A phenylalanine sits amid a helical surface of human FAM13B, with arginines, a lysine and acidic residues to one side and glutamines and a histidine to the other. This is the site addressed by the antibody Fv examined here.

Target sequence: IPLDELQQGGHPDNEVPFIVRHVVDYIEEHGGLEQQGLFQVNGNAETVEWLRQRYDSGEEVDLVKEADVPSAISLLRFFLQELPEPVIPGSLHIHLMQLSQDYNNEDEFGRKLRFLLQQLPPVNYSLLKFLCRFLANVASHHEEIWSANSLAAVFGPDVFHIYTDVEDMKEQEIVSRIMAGLLENYYEFF

Starting Fv: VH: QVQLVESGGGVVQPGRSLRLSCTASGFTFSSYGMHWVRQAPAKGLEWVATIWYDGYNKYYADSVKGRFTFSRDNSQDTLYLQLNSLRPEDTAVYYCARDQYPDYYAPYAFDIWGQGTMVTVSS VL: AIRMTQSPSSFSASTGDRVTITCRASQDITSWVAWYQQKSGKAPKFLIYAASTLQSGVPSRFSGSGSGTDFTLTINSLQSEDFATYYCQQYYLWPLTFGQGTRVEIT

This is the structural model for those sequences.
């Protein structure tokens, strides 16, 4: 399910897929962000798959009646994981390793990251902006429970489709650093 | 010695096309991002386009988007700028320039410039 | 797009003078500014990057300073070869933009 197909009707720059907005609004409205470990706990697999199929078919979904916060989080993460192209496309991943050269030069790291963001397709940028605002809000309001670093570790792999193994530890480090930077400095990058 | 030489300029009528070339020598061309910058008569410098070392990542000024196409042939150390649907306001000296540092997608300063080639668009 | 506004547009000076040219960005660009010199009929010549770092081979009488939005190029004891037009350029965001130029003329 390509991201541009999910942006029904080709509408303006700030729209995200309905499933993403709906699920994020549910999570924020139902206080689930205060619970430790929620982003590390999978929702019920049958529930998540059933909800996914209904969103795919265009059926009306009532998340208050049919879901819980773990299932909504799992559905969001599943959506990001199942995109044919990651939010940060593979064509840009070669530049990630070059950012690692600037870990100790905060101004240059930020400049290079801004240029990376300008290379994103508009639909990818809008989704990333929406996700980062959501996660930055979580980090800022619940800092004793969720740090930018911990949220970056959870969602970074889903945004890049770069998942940890022993040989990919450098890639995972830069993915986490980019995501944490976007969350900590949201208004400077968006 | 490091050198960039532009060619392909000329006088054309509005709506016509030209193809500019820039030949590089004295450095590892395939490692560098490259730029086109233009300067209208008695005016300042205007960035036109950038192409990165791999030939796939390309950026254009809004004034030329959709009309100009930047490409490179790393086997011949040559840049090309296809200028389509030319307008009188495209009249300028066109310079190619090298991005300061190799191997990256973010621009730095332009450290080596060619001598320029003149494009005149007039009725 | 980030506008780079140079001042003055032109001025006259004599050899030995201290010359200061300013460049103002329309937003905070940290220090991502370059300066170029262009003599009539010639291609621009690269002088300074990162607001203050001299390119190898540039005479030490040239210096750059500033951060944020306000940047300066200074020539300490103008020489006859320094009569030219000077441009600032930002490389903070696409599209890349130049100032309109400052022409330094002989008195």
């Amino acid at each position: 399910i390509p991201l541009d197909e999910l942006q029904q009707g080709g509408h303006p720059d700030n729209e995200v897929p309905f499933i993403v907005r709906h699920v994020v609004d549910y999570i924020e409205e139902h206080g689930g962000l205060e619970q430790q470990g929620l982003f590390q706990v999978n929702g019920n697999a049958e529930t998540v798959e059933w909800l996914r199929q209904r969103y795919d078919s265009g059926e009306e979904v009532d998340l208050v009646k049919e879901a819980d916060v773990p299932s909504a989080i799992s559905l969001l993460r599943f959506f990001l994981q199942e995109l044919p192209e990651p939010v940060i496309p593979g064509s840009l991943h070669i530049h990630l390793m070059q950012l690692s050269q600037d870990y100790n030069n905060e101004d240059e790291f930020g400049r290079k990251l801004r240029f990376l963001l300008q290379q994103l397709p508009p639909v990818n940028y809008s989704l990333l902006k929406f996700l980062c605002r959501f996660l930055a809000n979580v980090a800022s309001h619940h800092e004793e429970i969720w740090s930018a670093n911990s949220l970056a570790a959870v969602f970074g792999p889903d945004v890049f489709h770069i998942y940890t193994d022993v040989e990919d530890m450098k890639e995972q480090e830069i993915v986490s650093r980019i995501m944490a930077g976007l969350l900590e400095n949201y208004y400077e990058f968006f | 010695q490091v050198q960039l030489v532009e060619s392909g300029g000329g006088v054309v009528q509005p709506g016509r096309s030209l193809r500019l070339s820039c030949t590089a020598s004295g450095f590892t061309f395939s490692s560098y991002g490259m730029h086109w910058v233009r300067q209208a008569p008695a005016k300042g410098l205007e960035w036109v386009a950038t192409i990165w070392y791999d030939g796939y990542n390309k950026y254009y000024a809004d004034s030329v988007k959709g009309r100009f196409t930047f490409s490179r042939d790393n086997s011949q150390d040559t840049l090309y700028l296809q200028l389509n649907s030319l307008r009188p306001e495209d009249t300028a000296v066109y310079y190619c320039a090298r991005d300061q540092y190799p191997d990256y997608y973010a621009p730095y300063a332009f450290d080596i410039w060619g001598q320029g080639t003149m494009v005149t668009v007039s009725s | 797009a980030i506008r780079m506004t140079q001042s003055p547009s032109s001025f006259s000076a004599s050899t030995g003078d201290r010359v200061t040219i300013t460049c103002r960005a329309s937003q905070d660009i940290t220090s991502w500014v370059a300066w170029y010199q262009q003599k009539s009929g010639k291609a621009p010549k690269f002088l300074i990057y990162a607001a203050s770092t001299l390119q190898s081979g540039v005479p030490s009488r040239f210096s750059g300073s500033g951060s944020g939005t306000d940047f300066t190029l200074t020539i300490n004891s103008l020489q006859s070869e320094d009569f030219a037009t000077y441009y600032c350029q930002q490389y903070y965001l696409w599209p890349l933009t130049f100032g309109q130029g400052t022409r330094v003329e002989i008195t």

Binder residues are marked HC (heavy chain) or LC (light chain), and unmarked residues belong to the target. Numbering runs sequentially along each chain. All structures and changes in binding are predicted by computation, and none is measured.

At the start, the third HC loop lies against that phenylalanine, Phe115, and against Arg111 and Lys112. The LC loops reach from Asp107 to Gln118.

## Trial 1: LC position 93

LC Leu93→Glu replaces a leucine that rests against Arg114 and Gln118. As far as predicted binding goes, the mutation is beneficial, and the variant becomes the current lead. The glutamate gives up Gln118 but stays against Arg114 and forms a salt bridge with it. Charge pairing probably explains the gain.

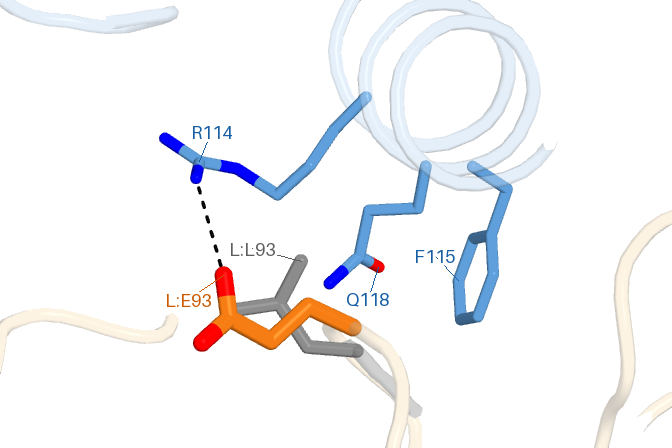
LC Leu93→Glu near Arg114, Phe115 and Gln118, with the old side chain gray, the new one orange and target residues blue. The close-ups each come from a single predicted structure, whose polar contacts are dashed; the text goes by what most predictions agree on, which may be fewer bonds.

## Trial 2: LC position 96

LC Leu96→Ile moves the branch point of a side chain touching Phe115. The modelled complex is likely no different in strength, and the current lead stays. Isoleucine also meets Phe115, suggesting that either aliphatic shape can serve.

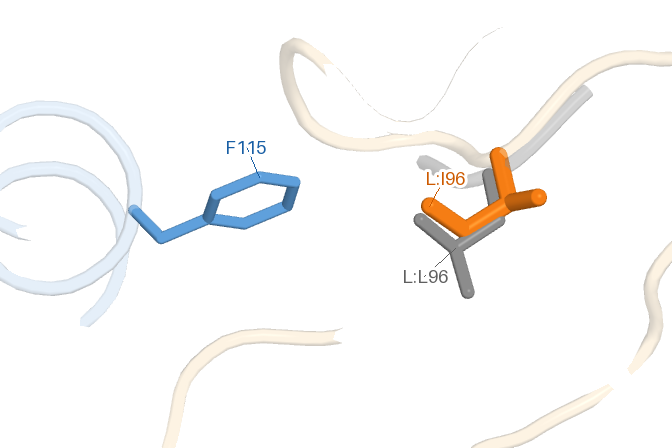
LC Leu96→Ile beside Phe115.

## Trial 3: LC position 32

LC Trp32→Met substitutes a flexible chain for an indole lying across Asp107, Glu108 and Arg111. With this mutation, the complex is expected to be far less stable, and tryptophan is retained. The variant cannot be placed reliably on the target, so no contacts are available to explain the loss.

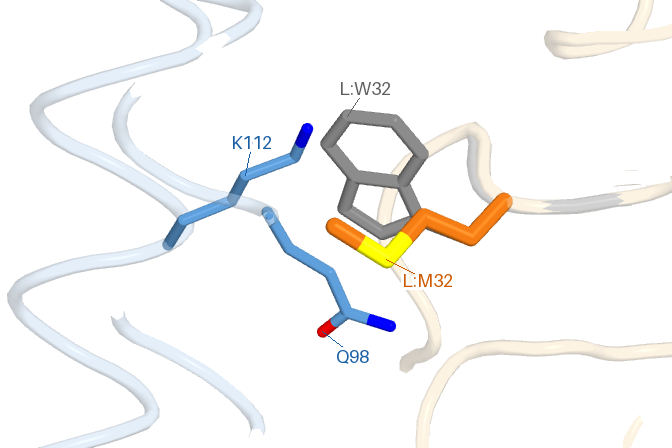
LC Trp32→Met with Gln98 and Lys112, the old binder superimposed on the new pose.

## Trial 4: LC position 32

LC Trp32→Thr puts a small polar residue in place of the same indole. It yields a binder predicted to be equivalent to the current lead, and is not kept. Threonine touches only Arg111, while HC Tyr105 gains hydrogen bonds to Gln98 and Gln119. These may offset the lost packing; a large ring is apparently not essential.

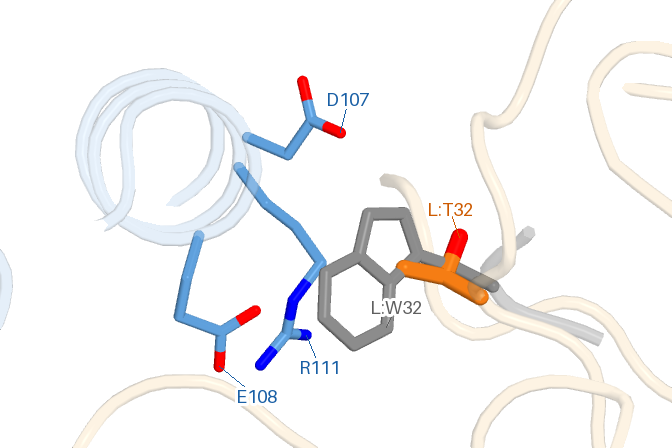
LC Trp32→Thr near Asp107, Glu108 and Arg111.

## Trial 5: LC position 32

LC Trp32→Tyr exchanges the indole over those three charged residues for a phenol. Judged against the current lead, the variant's predicted hold is firmer, and it is carried forward. Tyrosine stays against Arg111 and hydrogen bonds to both the side chain and backbone of Glu108. Combining a ring with these bonds probably suits the charged surface, enough to outweigh the loss of the LC Glu93 salt bridge in this model.

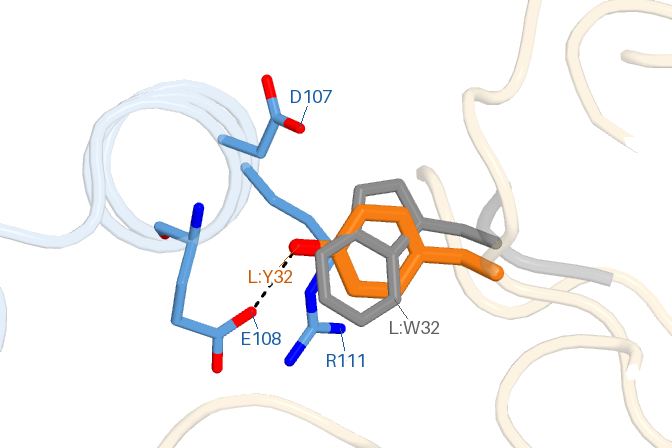
LC Trp32→Tyr near Asp107, Glu108 and Arg111.

## Trial 6: HC position 103 and LC position 93

HC Asp103→Asn/LC Glu93→Asn removes two negative charges. The aspartate's backbone bonds to Gln98, while the glutamate now only grazes Arg114, Phe115 and Gln118. The computed effect on binding is neutral, and neither mutation is kept.

HC Asn103 scarcely reaches Gln98, whereas LC Asn93 lies against Arg114 and hydrogen bonds to Gln118. These effects may cancel, and the glutamate has no salt bridge to lose in this background.

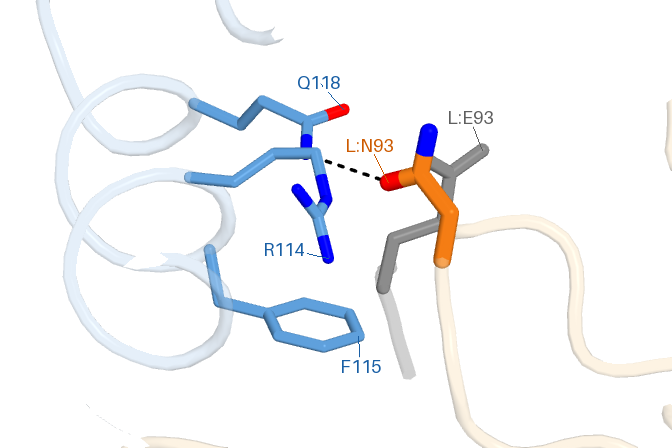
LC Glu93→Asn near Arg114, Phe115 and Gln118.

## Trial 7: HC position 105 and LC position 94

HC Tyr105→Met/LC Trp94→Asn removes two aromatic side chains. The tyrosine touches Ile94, His95 and Gln98, and the tryptophan covers Phe115 and Gln118; each bonds to its glutamine through the backbone. For predicted binding the pair is neutral, and the current lead stands.

Methionine keeps only His95, while asparagine retains both of the tryptophan's partners and bonds to Gln118 with its side chain. New contacts from HC Tyr56 to Ser91 and Leu92 may help compensate for the missing rings.

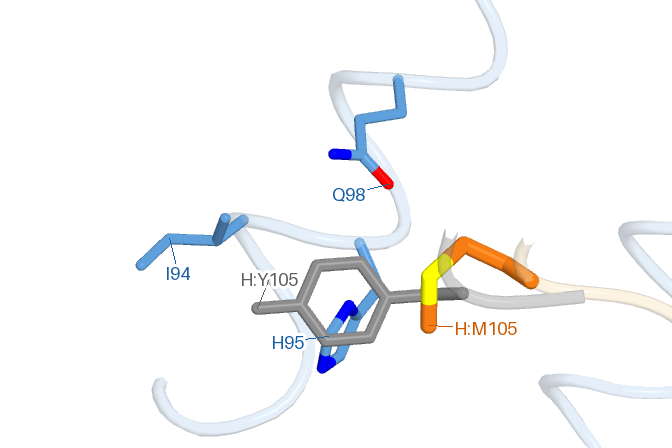
HC Tyr105→Met near Ile94, His95 and Gln98.

## Trial 8: HC position 105 and LC position 94

HC Tyr105→Met/LC Trp94→Leu replaces the same rings beside His95 and Phe115. The modelled complex is likely looser than with the current lead, and the pair is set aside.

Leucine preserves the tryptophan's contacts and methionine extends to Lys112 and Leu116, but HC Tyr104 and HC Ala106 leave Lys112, and LC Leu96 leaves Phe115. Only LC position 94 differs from the preceding variant, which suggests that an amide suits it better than an aliphatic group in this background.

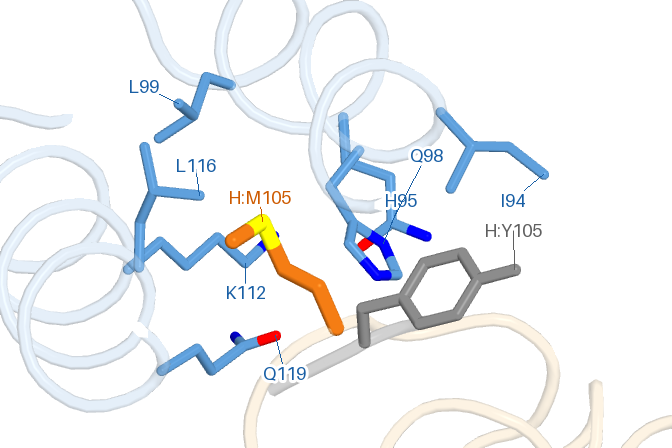
HC Tyr105→Met among residues including His95, Gln98, Lys112 and Leu116.

## Trial 9: HC position 105 and LC position 30

HC Tyr105→Trp/LC Thr30→Arg enlarges the ring beside Ile94, His95 and Gln98 and replaces a threonine touching Asp107. If the binder acquires both, the complex is expected to be more stable, and both enter the current lead.

The indole spans His95, Leu99, Lys112, Phe115 and Leu116 and hydrogen bonds to Gln98. The arginine forms a salt bridge with Asp107, and the bridge from LC Glu93 to Arg114 returns. Broader packing and charge pairing are both plausible causes, but their shares cannot be separated.

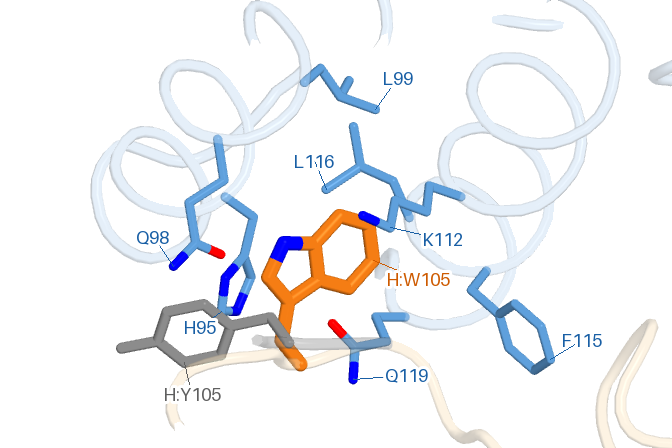
HC Tyr105→Trp among residues including His95, Gln98, Lys112, Phe115 and Leu116.

## Trial 10: LC position 94

LC Trp94→Phe places a smaller, wholly nonpolar ring where the indole meets Phe115 and Gln118. It yields a looser binder in the prediction and is dropped. The Fv adopts a different pose, with the new ring against Met97 and its backbone bonded to Gln101. Aromatic character alone seems insufficient to preserve the arrangement.

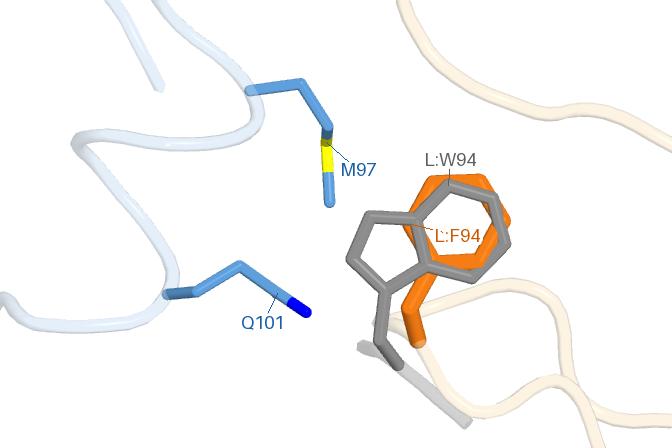
LC Trp94→Phe with Met97 and Gln101, the old binder superimposed on the new pose.

## Trial 11: LC position 94

LC Trp94→Thr trades the indole on Phe115 and Gln118 for a short, hydroxyl-bearing side chain. The variant's computed hold is looser than that of the current lead, which remains in place.

Threonine still touches Phe115 and bonds to Gln118 through both backbone and side chain. However, LC Tyr32 loses packing against Asp107 and Glu108, and the LC Glu93 salt bridge opens. The cost may lie in these disturbed neighbors.

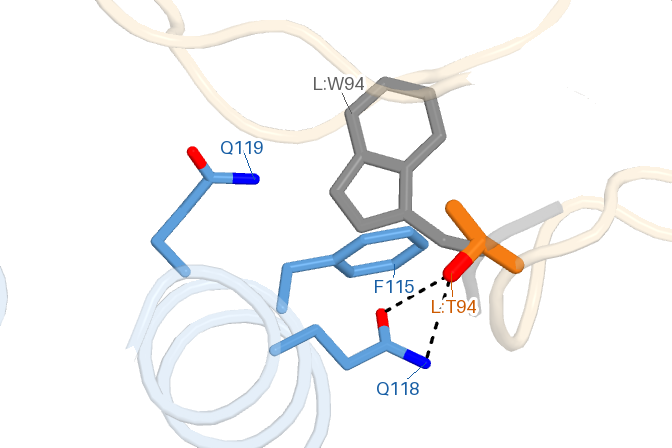
LC Trp94→Thr near Phe115, Gln118 and Gln119.

## Trial 12: LC position 94

LC Trp94→Tyr offers Phe115 and Gln118 a phenol in place of the indole. Its predicted effect on binding is favorable, and it joins the current lead.

Tyrosine keeps the same packing and the backbone bond to Gln118, so its own contacts do not explain the gain. Elsewhere, HC Trp52 meets His95 and Gln119, and HC Asp54 bonds to His95, although HC Trp105 leaves Leu99 and HC Tyr108 leaves Glu108. The benefit may come from how the heavy chain settles.

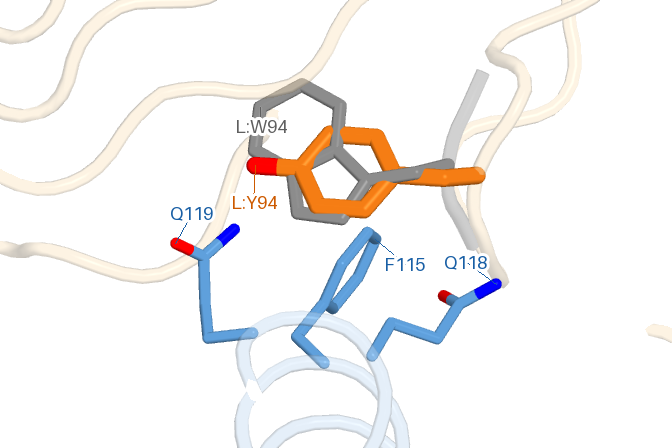
LC Trp94→Tyr near Phe115, Gln118 and Gln119.

## Trial 13: LC position 93

LC Glu93→Thr removes the carboxylate paired with Arg114. As far as predicted binding goes, it is highly detrimental, and glutamate stays. No dependable pose emerges, leaving the cause uncertain. Loss of the salt bridge may contribute, but asparagine was tolerated in an earlier double mutant, so the background or threonine's branched shape may also matter.

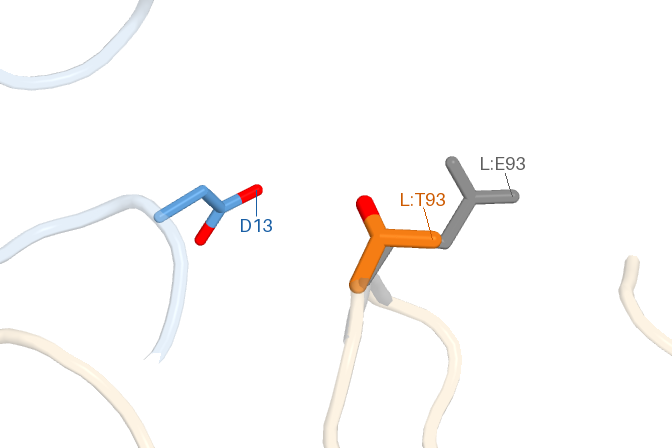
LC Glu93→Thr with Asp13, the old binder superimposed on the new pose.

## Trial 14: HC position 54

HC Asp54→Ser shortens and neutralizes a side chain hydrogen bonded to His95. The modelled complex is likely looser, and aspartate is retained. Serine makes no lasting contact with the target, and neighboring HC contacts with Gln119 rearrange. It is probably too short to reach the histidine.

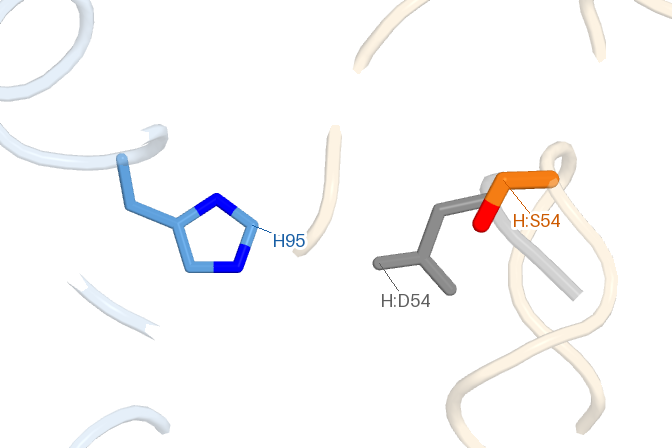
HC Asp54→Ser beside His95.

## The resulting interface

The best design is that of trial 12, carrying HC Tyr105→Trp/LC Thr30→Arg/LC Trp32→Tyr/LC Leu93→Glu/LC Trp94→Tyr. It is predicted to bind far better than the starting Fv, and its interface is modelled with confidence.

Final Fv: VH: QVQLVESGGGVVQPGRSLRLSCTASGFTFSSYGMHWVRQAPAKGLEWVATIWYDGYNKYYADSVKGRFTFSRDNSQDTLYLQLNSLRPEDTAVYYCARDQYPDYWAPYAFDIWGQGTMVTVSS VL: AIRMTQSPSSFSASTGDRVTITCRASQDIRSYVAWYQQKSGKAPKFLIYAASTLQSGVPSRFSGSGSGTDFTLTINSLQSEDFATYYCQQYYEYPLTFGQGTRVEIT

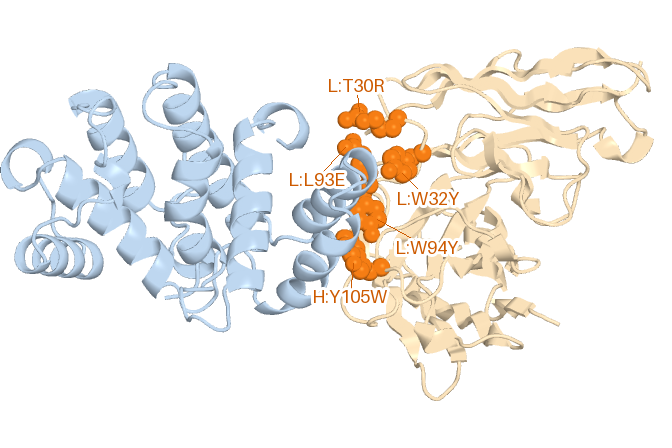
The final complex, with FAM13B pale blue, the Fv pale orange and side chains that differ from the start as orange spheres.

The predictions favor aromatic side chains with hydrogen-bonding groups at three places: tyrosine at LC 94 against Phe115 and Gln118, tyrosine at LC 32 against Glu108 and Arg111, and tryptophan at HC 105 among His95, Gln98, Lys112 and Leu116. HC Pro107 and leucine or isoleucine at LC 96 complete the packing around Phe115.

Around these, they favor matched polar partners: LC Glu93 for Arg114, HC Asp54 for His95, and LC Arg30 for Asp107 and Glu188. The support for LC Arg30 and HC Trp105 applies only to the pair.

They disfavor methionine at LC 32, threonine at LC 93, serine at HC 54, and phenylalanine, threonine or probably leucine at LC 94. Small polar residues sometimes break even, but replacing either LC tryptophan with a purely nonpolar side chain weakens predicted binding in every such variant tried.